# Side-chain replacements in a nanobody against a Tumebacillus DUF1659 protein

The target is a DUF1659 domain-containing protein from Tumebacillus, and the sequence used here may be just one domain of it.

Target sequence: MINTNEGFSSMSLHLQTGFDEKGAPLYKDKSYSRVLPSAAQDDVYAVGEALASLSSYQLHHIQLTNREDLTRI

The site combines a largely nonpolar helical face (Asp43, Val44, Ala46, Val47, Glu49, Ala50, Leu51, Ser53 and Leu54) with strand residues Met11 and Tyr32 through Val35, and loop residues Leu36 and Ala39. The binder is a 118-residue nanobody, numbered sequentially rather than by an antibody scheme.

Starting nanobody: QVQLVESGGGLVQAGGSLRLSCVVSGSVSNVLLEGWYRQAPGKQRELVAAISSTGLILYVDSVKGRFTISKDNAKKTVYLQMNSLKPEDTADYFCNLVLLGYGFTHVWGQGTQVTVSS

Folding the sequences together gives this model.
């Protein structure tokens, strides 16, 4: 019998910080942990946008990484 | 008119605990996110922990497993329980609300100082 435990997920904001001399976009990541794995994607994105609004950077996208631990019992 | 008042800061030895409180007064609607930020001397203000209106919770990695954000809707209060405090946690701690309207509106408290001695 396999028991599944959800671990904490992480959330990374991919922020556009500007452009280089050739006009190509530049990016920076900000990461957060202990995001519960069951969070709805719409909620994750709205929270990411709210956090990004404190900076002048534009939110490009969010990477959400989920983790599960499987244990035979 | 929305106001945030932080309390619970102070001087504590490394390894100690503090509980910060943020009382929200006034009429609020469309609260998207409630959180705690901190700013150490010479550094930019950084997110410590946040809790969304739908229950999404997130923490900066440096406080993982040591800090817990929670709220009491009846008291209109947001808490930050800080355990296993380290000298690098020394900062001004600020409560923040994000309100959703045409865009995002941030409401800030005046802050409460936390000093962790070694």
């Amino acid at each position: 019998m396999i028991n599944t435990n959800e671990g904490f997920s992480s959330m990374s904001l991919h922020l556009q910080t500007g452009f280089d001399e050739k006009g190509a976009p530049l990016y920076k990541d900000k990461s957060y942990s202990r995001v519960l794995p069951s969070a709805a994607q719409d909620d994750v994105y709205a929270v990411g946008e709210a956090l990004a609004s404190l900076s002048s950077y534009q939110l490009h996208h969010i990477q959400l990484t989920n983790r599960e631990d499987l244990t035979r019992i | 008119q929305v106001q945030l008042v932080e309390s619970g800061g102070g001087l504590v030895q490394a390894g100690g605990s503090l509980r910060l409180s943020c009382v929200v007064s006034g009429s609020v609607s469309n609260v998207l996110l409630e959180g705690w930020y901190r700013q150490a001397p010479g550094k930019q203000r950084e997110l410590v922990a946040a809790i969304s209106s739908t229950g999404l919770i997130l923490y900066v990695d440096s406080v993982k497993g040591r800090f817990t954000i929670s709220k009491d809707n009846a008291k209109k209060t947001v808490y930050l329980q800080m355990n296993s405090l380290k000298p690098e946690d020394t900062a001004d701690y600020f409560c923040n609300l994000v309100l959703l309207g045409y865009g995002f509106t941030h409401v800030w408290g005046q802050g409460t100082q936390v000093t962790v001695s070694s």

All structures and effects described here come from computation, and none was measured experimentally. Each mutant is built on and compared with the reference, the best design so far. Replacements are always in the nanobody, and target residues are identified as such.

## Ser52 to Thr and Leu58 to Phe

Replacing Ser52 with Thr and Leu58 with Phe, both in CDR2, is predicted to weaken binding greatly. In the reference, Ser52 grazes the target's Val47, and Leu58 rests on the target's Met11 and Tyr32. The mutant has no reliable pose, so there are no new contacts to show which larger side chain is at fault.

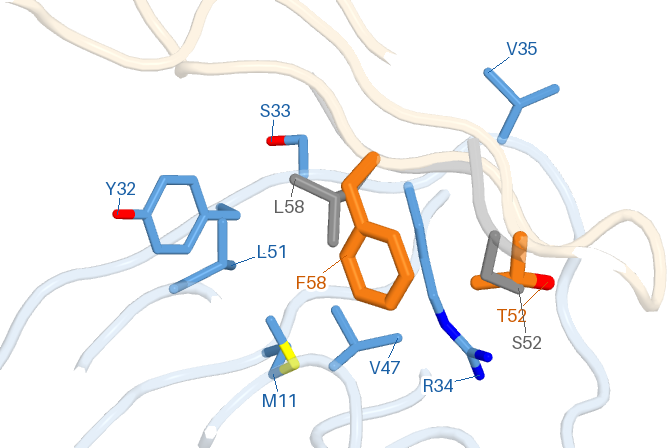
Ser52 to Thr and Leu58 to Phe near the target's Met11, Tyr32 and Val47, with old side chains gray, new ones orange and target residues blue. In every panel, a dashed line is a polar contact in that particular model; some don't hold up in repeat predictions, and the text doesn't count them.

## Ser52 to Gly and Leu58 to Ala

Shrinking the same positions, Ser52 to Gly and Leu58 to Ala, comes out far behind in the prediction. Again no trustworthy pose emerges. Alanine may be too short to reach the target's Met11 and Tyr32, and glycine may loosen the loop, but their effects cannot be separated.

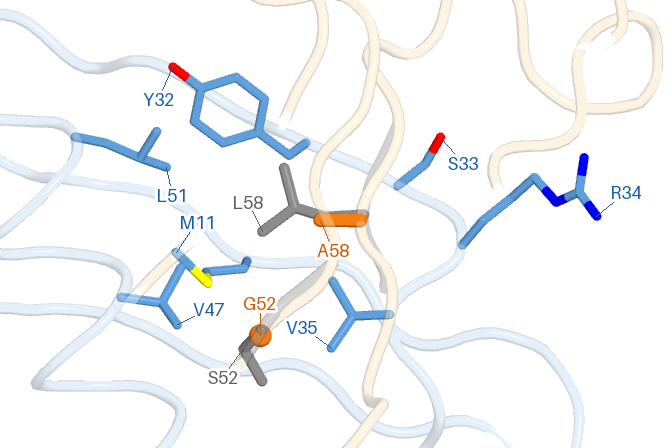
Ser52 to Gly and Leu58 to Ala, laid onto the reference pose near the target's Met11, Tyr32 and Val47.

## Thr54 to Ile and Leu56 to Val

Together, Thr54 to Ile and Leu56 to Val in CDR2 are predicted to strengthen binding. Thr54 lay against the target's Asp43 and hydrogen-bonded to it. In a shifted pose, Ile54 nestles among the target's Met11, Val35, Ala39, Asp43, Val44 and Val47, and forms a backbone-to-backbone hydrogen bond with its Leu36. Position 56 moves from the target's Val44 and Val47 to its Tyr32 and Val35.

The target's Val47 gains the nanobody's Leu32 as a partner and loses Leu33, while the framework's Tyr37 and Leu47 lose their packing. Burying isoleucine in a mostly hydrophobic pocket plausibly outweighs these losses, though the credit belongs to the pair. This mutant becomes the reference.

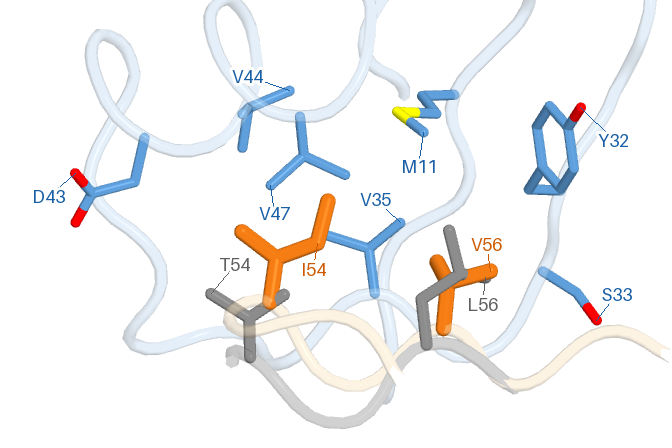
Thr54 to Ile and Leu56 to Val among the target's Met11, Tyr32, Val35, Asp43, Val44 and Val47, with the old binder laid onto the new pose.

## Ser53 to Ala and Gly55 to Tyr

The CDR2 combination of Ser53 to Ala and Gly55 to Tyr is predicted to be strongly deleterious. Position 53 stays marginal to the interface. Tyr55 leans on the target's Leu36, which glycine only brushed, and Leu58 reaches the target's Leu51, but Ile54 loses the target's Met11. One possibility is that the turn needs glycine's backbone freedom to seat Ile54.

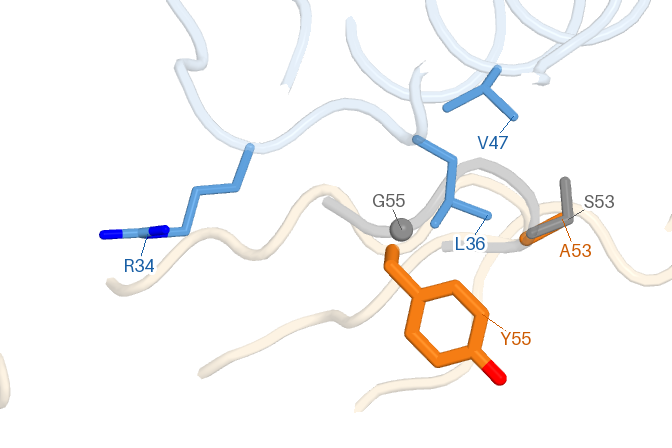
Ser53 to Ala and Gly55 to Tyr beside the target's Arg34, Leu36 and Val47.

## Leu32 to His and Ser52 to Gly

With Leu32 to His in CDR1 and Ser52 to Gly, predicted binding weakens sharply. Leu32 covered the target's Ala46, Val47 and Ala50, and Ser52 now also sat against that valine. The mutant cannot be placed with confidence. Polar histidine may suit this nonpolar patch poorly, although the glycine could equally be responsible.

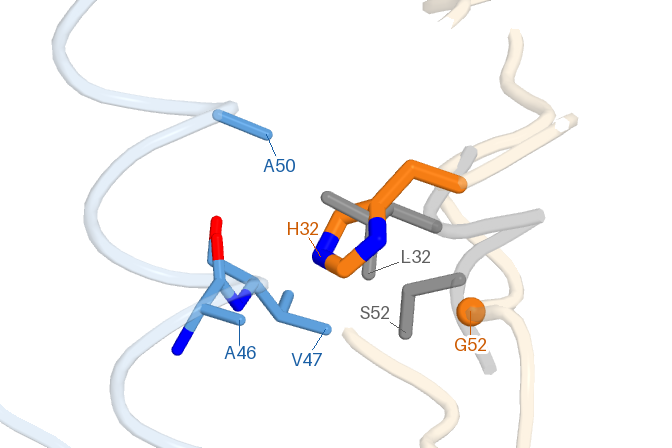
Leu32 to His and Ser52 to Gly facing the target's Ala46, Val47 and Ala50.

## Ile54 to Met and Phe104 to Ile

Pairing Ile54 to Met with Phe104 to Ile in CDR3 puts the mutant far behind in the prediction. Ile54 filled its pocket and Phe104 lay over the target's Glu49 and Ala50, whereas the mutant finds no dependable pose. Both replacements stay hydrophobic, suggesting that shape matters at one or both positions.

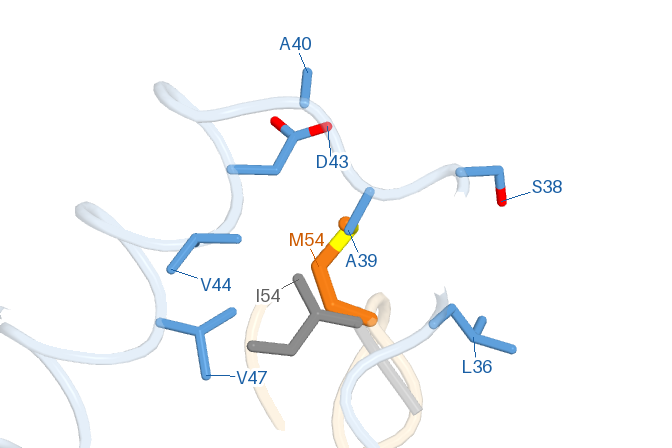
Ile54 to Met, laid onto the reference pose near the target's Leu36, Ala39, Asp43, Val44 and Val47.

## Leu33 to Ile

Leu33 to Ile, in CDR1, is predicted to be about neutral. Both side chains meet the target's Ala50 and Leu51, and Leu58 picks up the target's Tyr32. An aliphatic residue of equal size apparently serves as well here. The reference keeps Leu33.

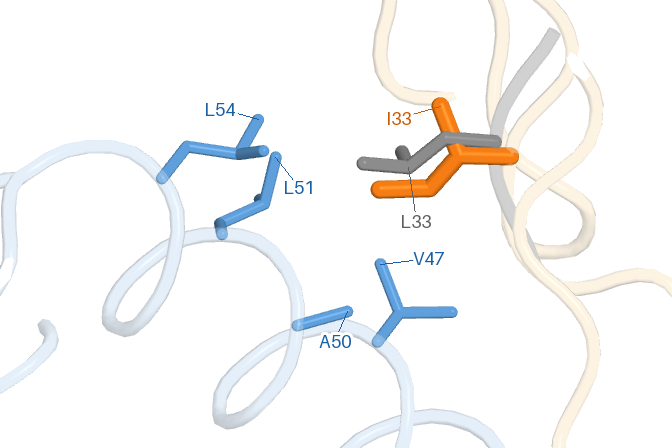
Leu33 to Ile beside the target's Val47, Ala50, Leu51 and Leu54.

## Ser52 to Thr and Ile54 to Thr

A large loss of binding is predicted for Ser52 to Thr combined with Ile54 to Thr. No convincing pose replaces the one in which Ser52 met the target's Val47 and Ile54 occupied the pocket. Threonine at 54 would bring a hydroxyl and less bulk into nonpolar surroundings, a plausible cause that this pair does not isolate.

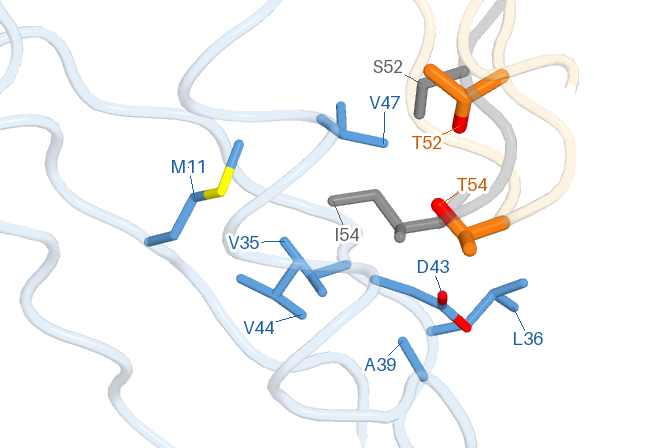
Ser52 to Thr and Ile54 to Thr, laid onto the reference pose near the target's Met11, Val35, Val44 and Val47.

## Val98 to Tyr

Val98 to Tyr, in CDR3, comes out ahead in the prediction. Valine scarcely reached the target's Ala50. Tyrosine lies against the target's Ala50 and Leu54 and hydrogen-bonds to its Ser53. Phe104 also gains that serine, and Leu58 gains the target's Tyr32 and Leu51. A long aromatic side chain with a polar tip seems well matched to this nonpolar stretch of helix interrupted by a hydroxyl. Tyr98 is carried forward.

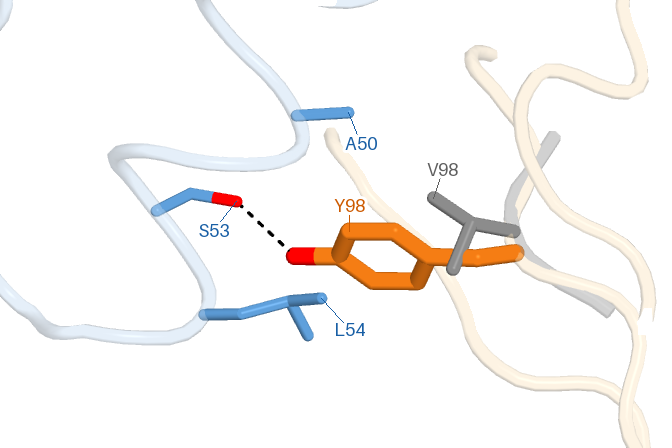
Val98 to Tyr beside the target's Ala50, Ser53 and Leu54.

## Leu58 to Arg

On its own, Leu58 to Arg is predicted to be highly deleterious. Leucine contacted the target's Tyr32 and Leu51, while the arginine mutant lacks a credible pose. A long, charged side chain is probably hard to accommodate against these hydrophobic neighbors.

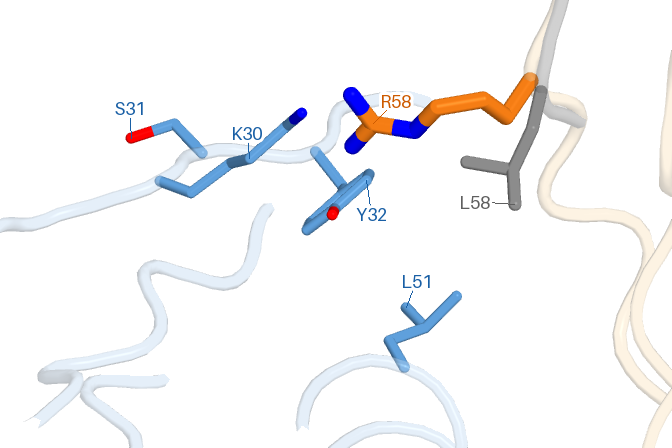
Leu58 to Arg, laid onto the reference pose near the target's Lys30, Tyr32 and Leu51.

## Ile54 to Glu and Gly55 to Lys

Introducing Ile54 to Glu with Gly55 to Lys is predicted to weaken binding severely. Glu54 is out of the pocket and only skims the target's Leu36. Lys55 takes over the backbone hydrogen bond to that leucine, and packs against it and the target's Ser38 and Ala39.

The pose shifts, restoring starting contacts of the nanobody's Leu33, Tyr37 and Leu47 but costing contacts of its Leu32, Ser52 and Val56. Burying glutamate near the target's Asp43 would be unfavorable, which may explain the shift, though losing Gly55 could contribute.

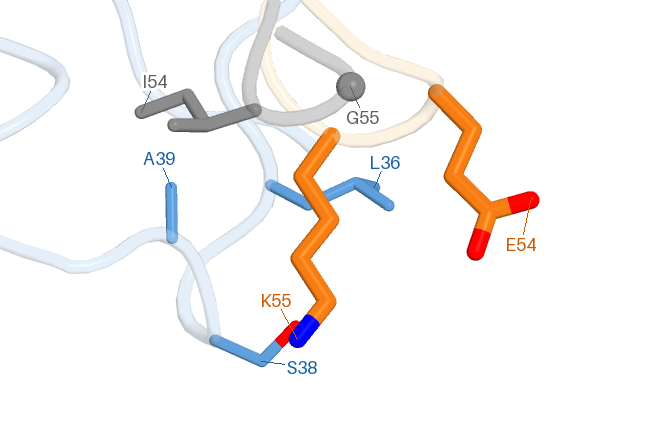
Ile54 to Glu and Gly55 to Lys near the target's Leu36, Ser38 and Ala39, with the old binder laid onto the new pose.

## Leu58 to Trp

The prediction places Leu58 to Trp far behind the reference. Where leucine packed against the target's Tyr32 and Leu51, tryptophan makes only glancing contact with its Lys30 and Tyr32. Taken with the arginine result, this suggests that the spot suits a medium-sized aliphatic side chain.

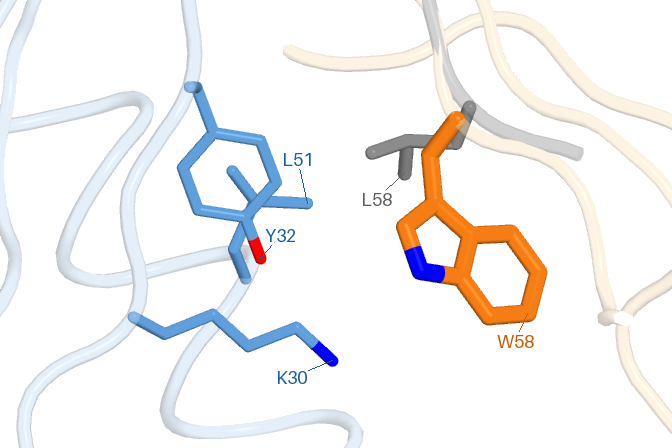
Leu58 to Trp beside the target's Lys30, Tyr32 and Leu51.

## Ser52 to Thr

Made alone, Ser52 to Thr is predicted to be beneficial. Both residues pack against the target's Val47, and Leu58 actually loses the target's Leu51, so the contacts do not explain the gain. The added methyl group may fit the valine more snugly or steady the loop.

This mutant becomes the reference. Its result points toward Phe58 and Thr54 as the liabilities in the earlier Thr52 pairs, although those were built on different references.

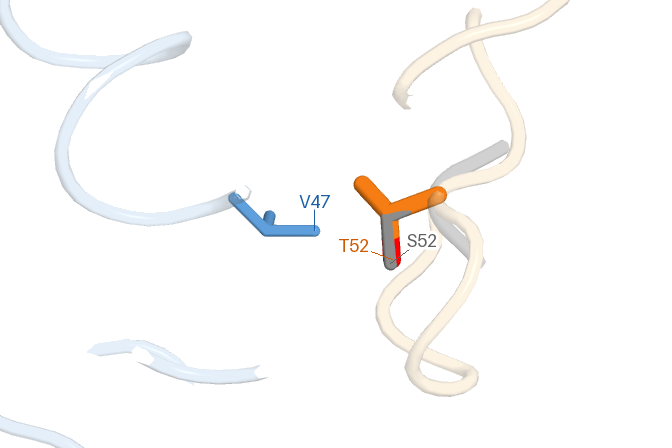
Ser52 to Thr next to the target's Val47.

## Ser53 to Ala and Tyr98 to Gln

Ser53 to Ala together with Tyr98 to Gln is predicted to weaken binding. Either residue at 53 only brushes the target's Val47. Gln98 retains contact with the target's Ala50 and the hydrogen bond to its Ser53, but loses its Leu54. The ring's packing therefore seems to matter beyond the hydrogen bond, although Ala53 may share the blame.

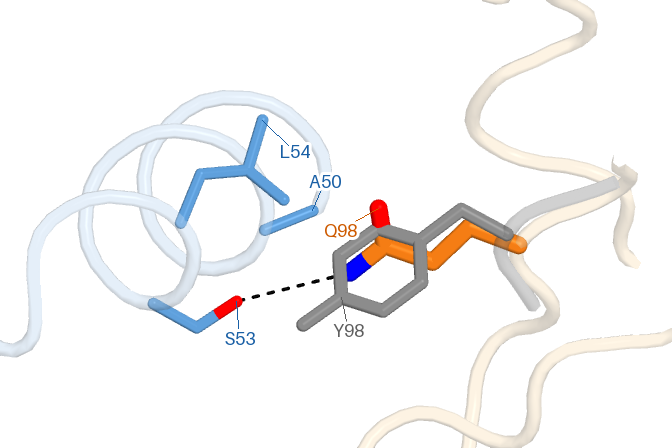
Tyr98 to Gln beside the target's Ala50, Ser53 and Leu54.

## Leu33 to Gly

Leu33 to Gly comes out far behind in the prediction. In this reference, leucine only lightly touches the target's Ala50, Leu51 and Leu54, and glycine makes no lasting contact. The loss spreads: Leu32 and Tyr98 both leave the target's Ala50, and Tyr98 gives up its hydrogen bond. Leu33 probably props up its neighbors, a job isoleucine could also do.

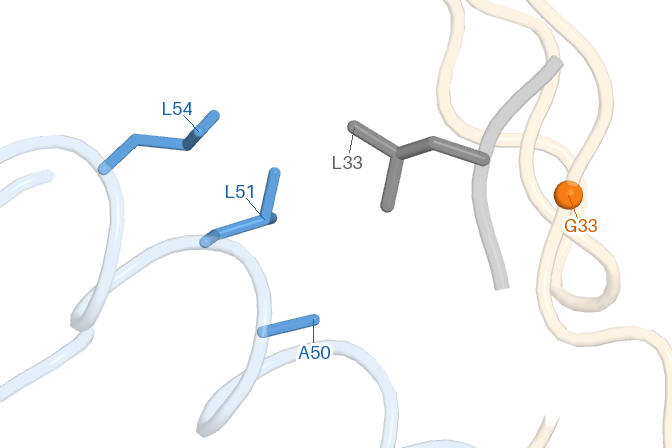
Leu33 to Gly near the target's Ala50, Leu51 and Leu54.

## Leu33 to Glu

For Leu33 to Glu, the predicted effect is strongly deleterious. Leucine's light contacts give way to a model with no reliable pose. Glutamate restores bulk but would put a charge beside the target's Ala50, Leu51 and Leu54, so position 33 appears to need nonpolar character as well as size.

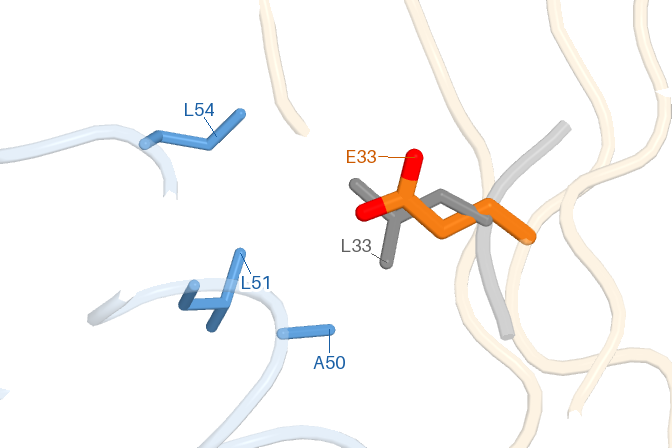
Leu33 to Glu, near the target's Ala50, Leu51 and Leu54.

## The resulting design

The best design carries Ser52 to Thr, Thr54 to Ile, Leu56 to Val and Val98 to Tyr. It comes out far ahead of the starting nanobody in the prediction, with a confidently modelled interface.

Final nanobody: QVQLVESGGGLVQAGGSLRLSCVVSGSVSNVLLEGWYRQAPGKQRELVAAITSIGVILYVDSVKGRFTISKDNAKKTVYLQMNSLKPEDTADYFCNLYLLGYGFTHVWGQGTQVTVSS

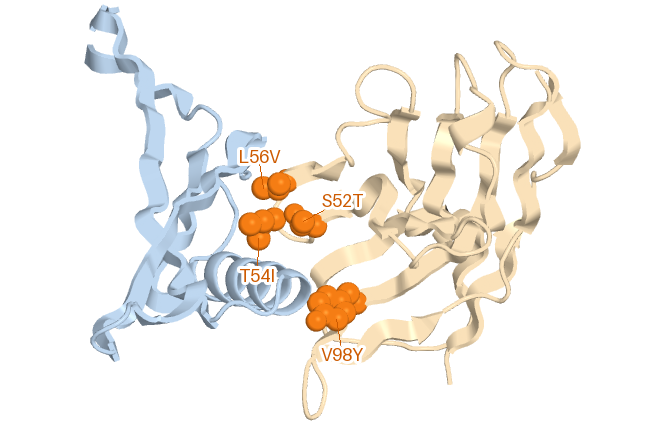
The final complex, with the target pale blue, the nanobody pale orange and the side chains that differ from the start as orange spheres.

## What this target wants from a binder

The predictions favor closely fitted hydrophobic side chains. In CDR2, Ile54 fills the pocket lined by the target's Met11, Val35, Ala39, Val44 and Val47, while its backbone pairs with the target's Leu36. Around it, Thr52 meets the target's Val47, Val56 covers its Tyr32 and Val35, and Leu58 also rests on its Tyr32.

Along the target's helix, the models favor nonpolar Leu32 over its Ala46, Val47 and Ala50, supported by leucine or isoleucine at nanobody position 33. Tyr98 supplies both a ring for the target's Ala50 and Leu54 and a hydrogen bond to its Ser53, with Phe104 packed nearby.

They disfavor glycine or glutamate at nanobody position 33, and arginine or tryptophan at 58. Replacing Leu32, Ser53, Ile54, Gly55 or Phe104, or putting glycine at 52, also looks risky, though that evidence comes only from paired replacements.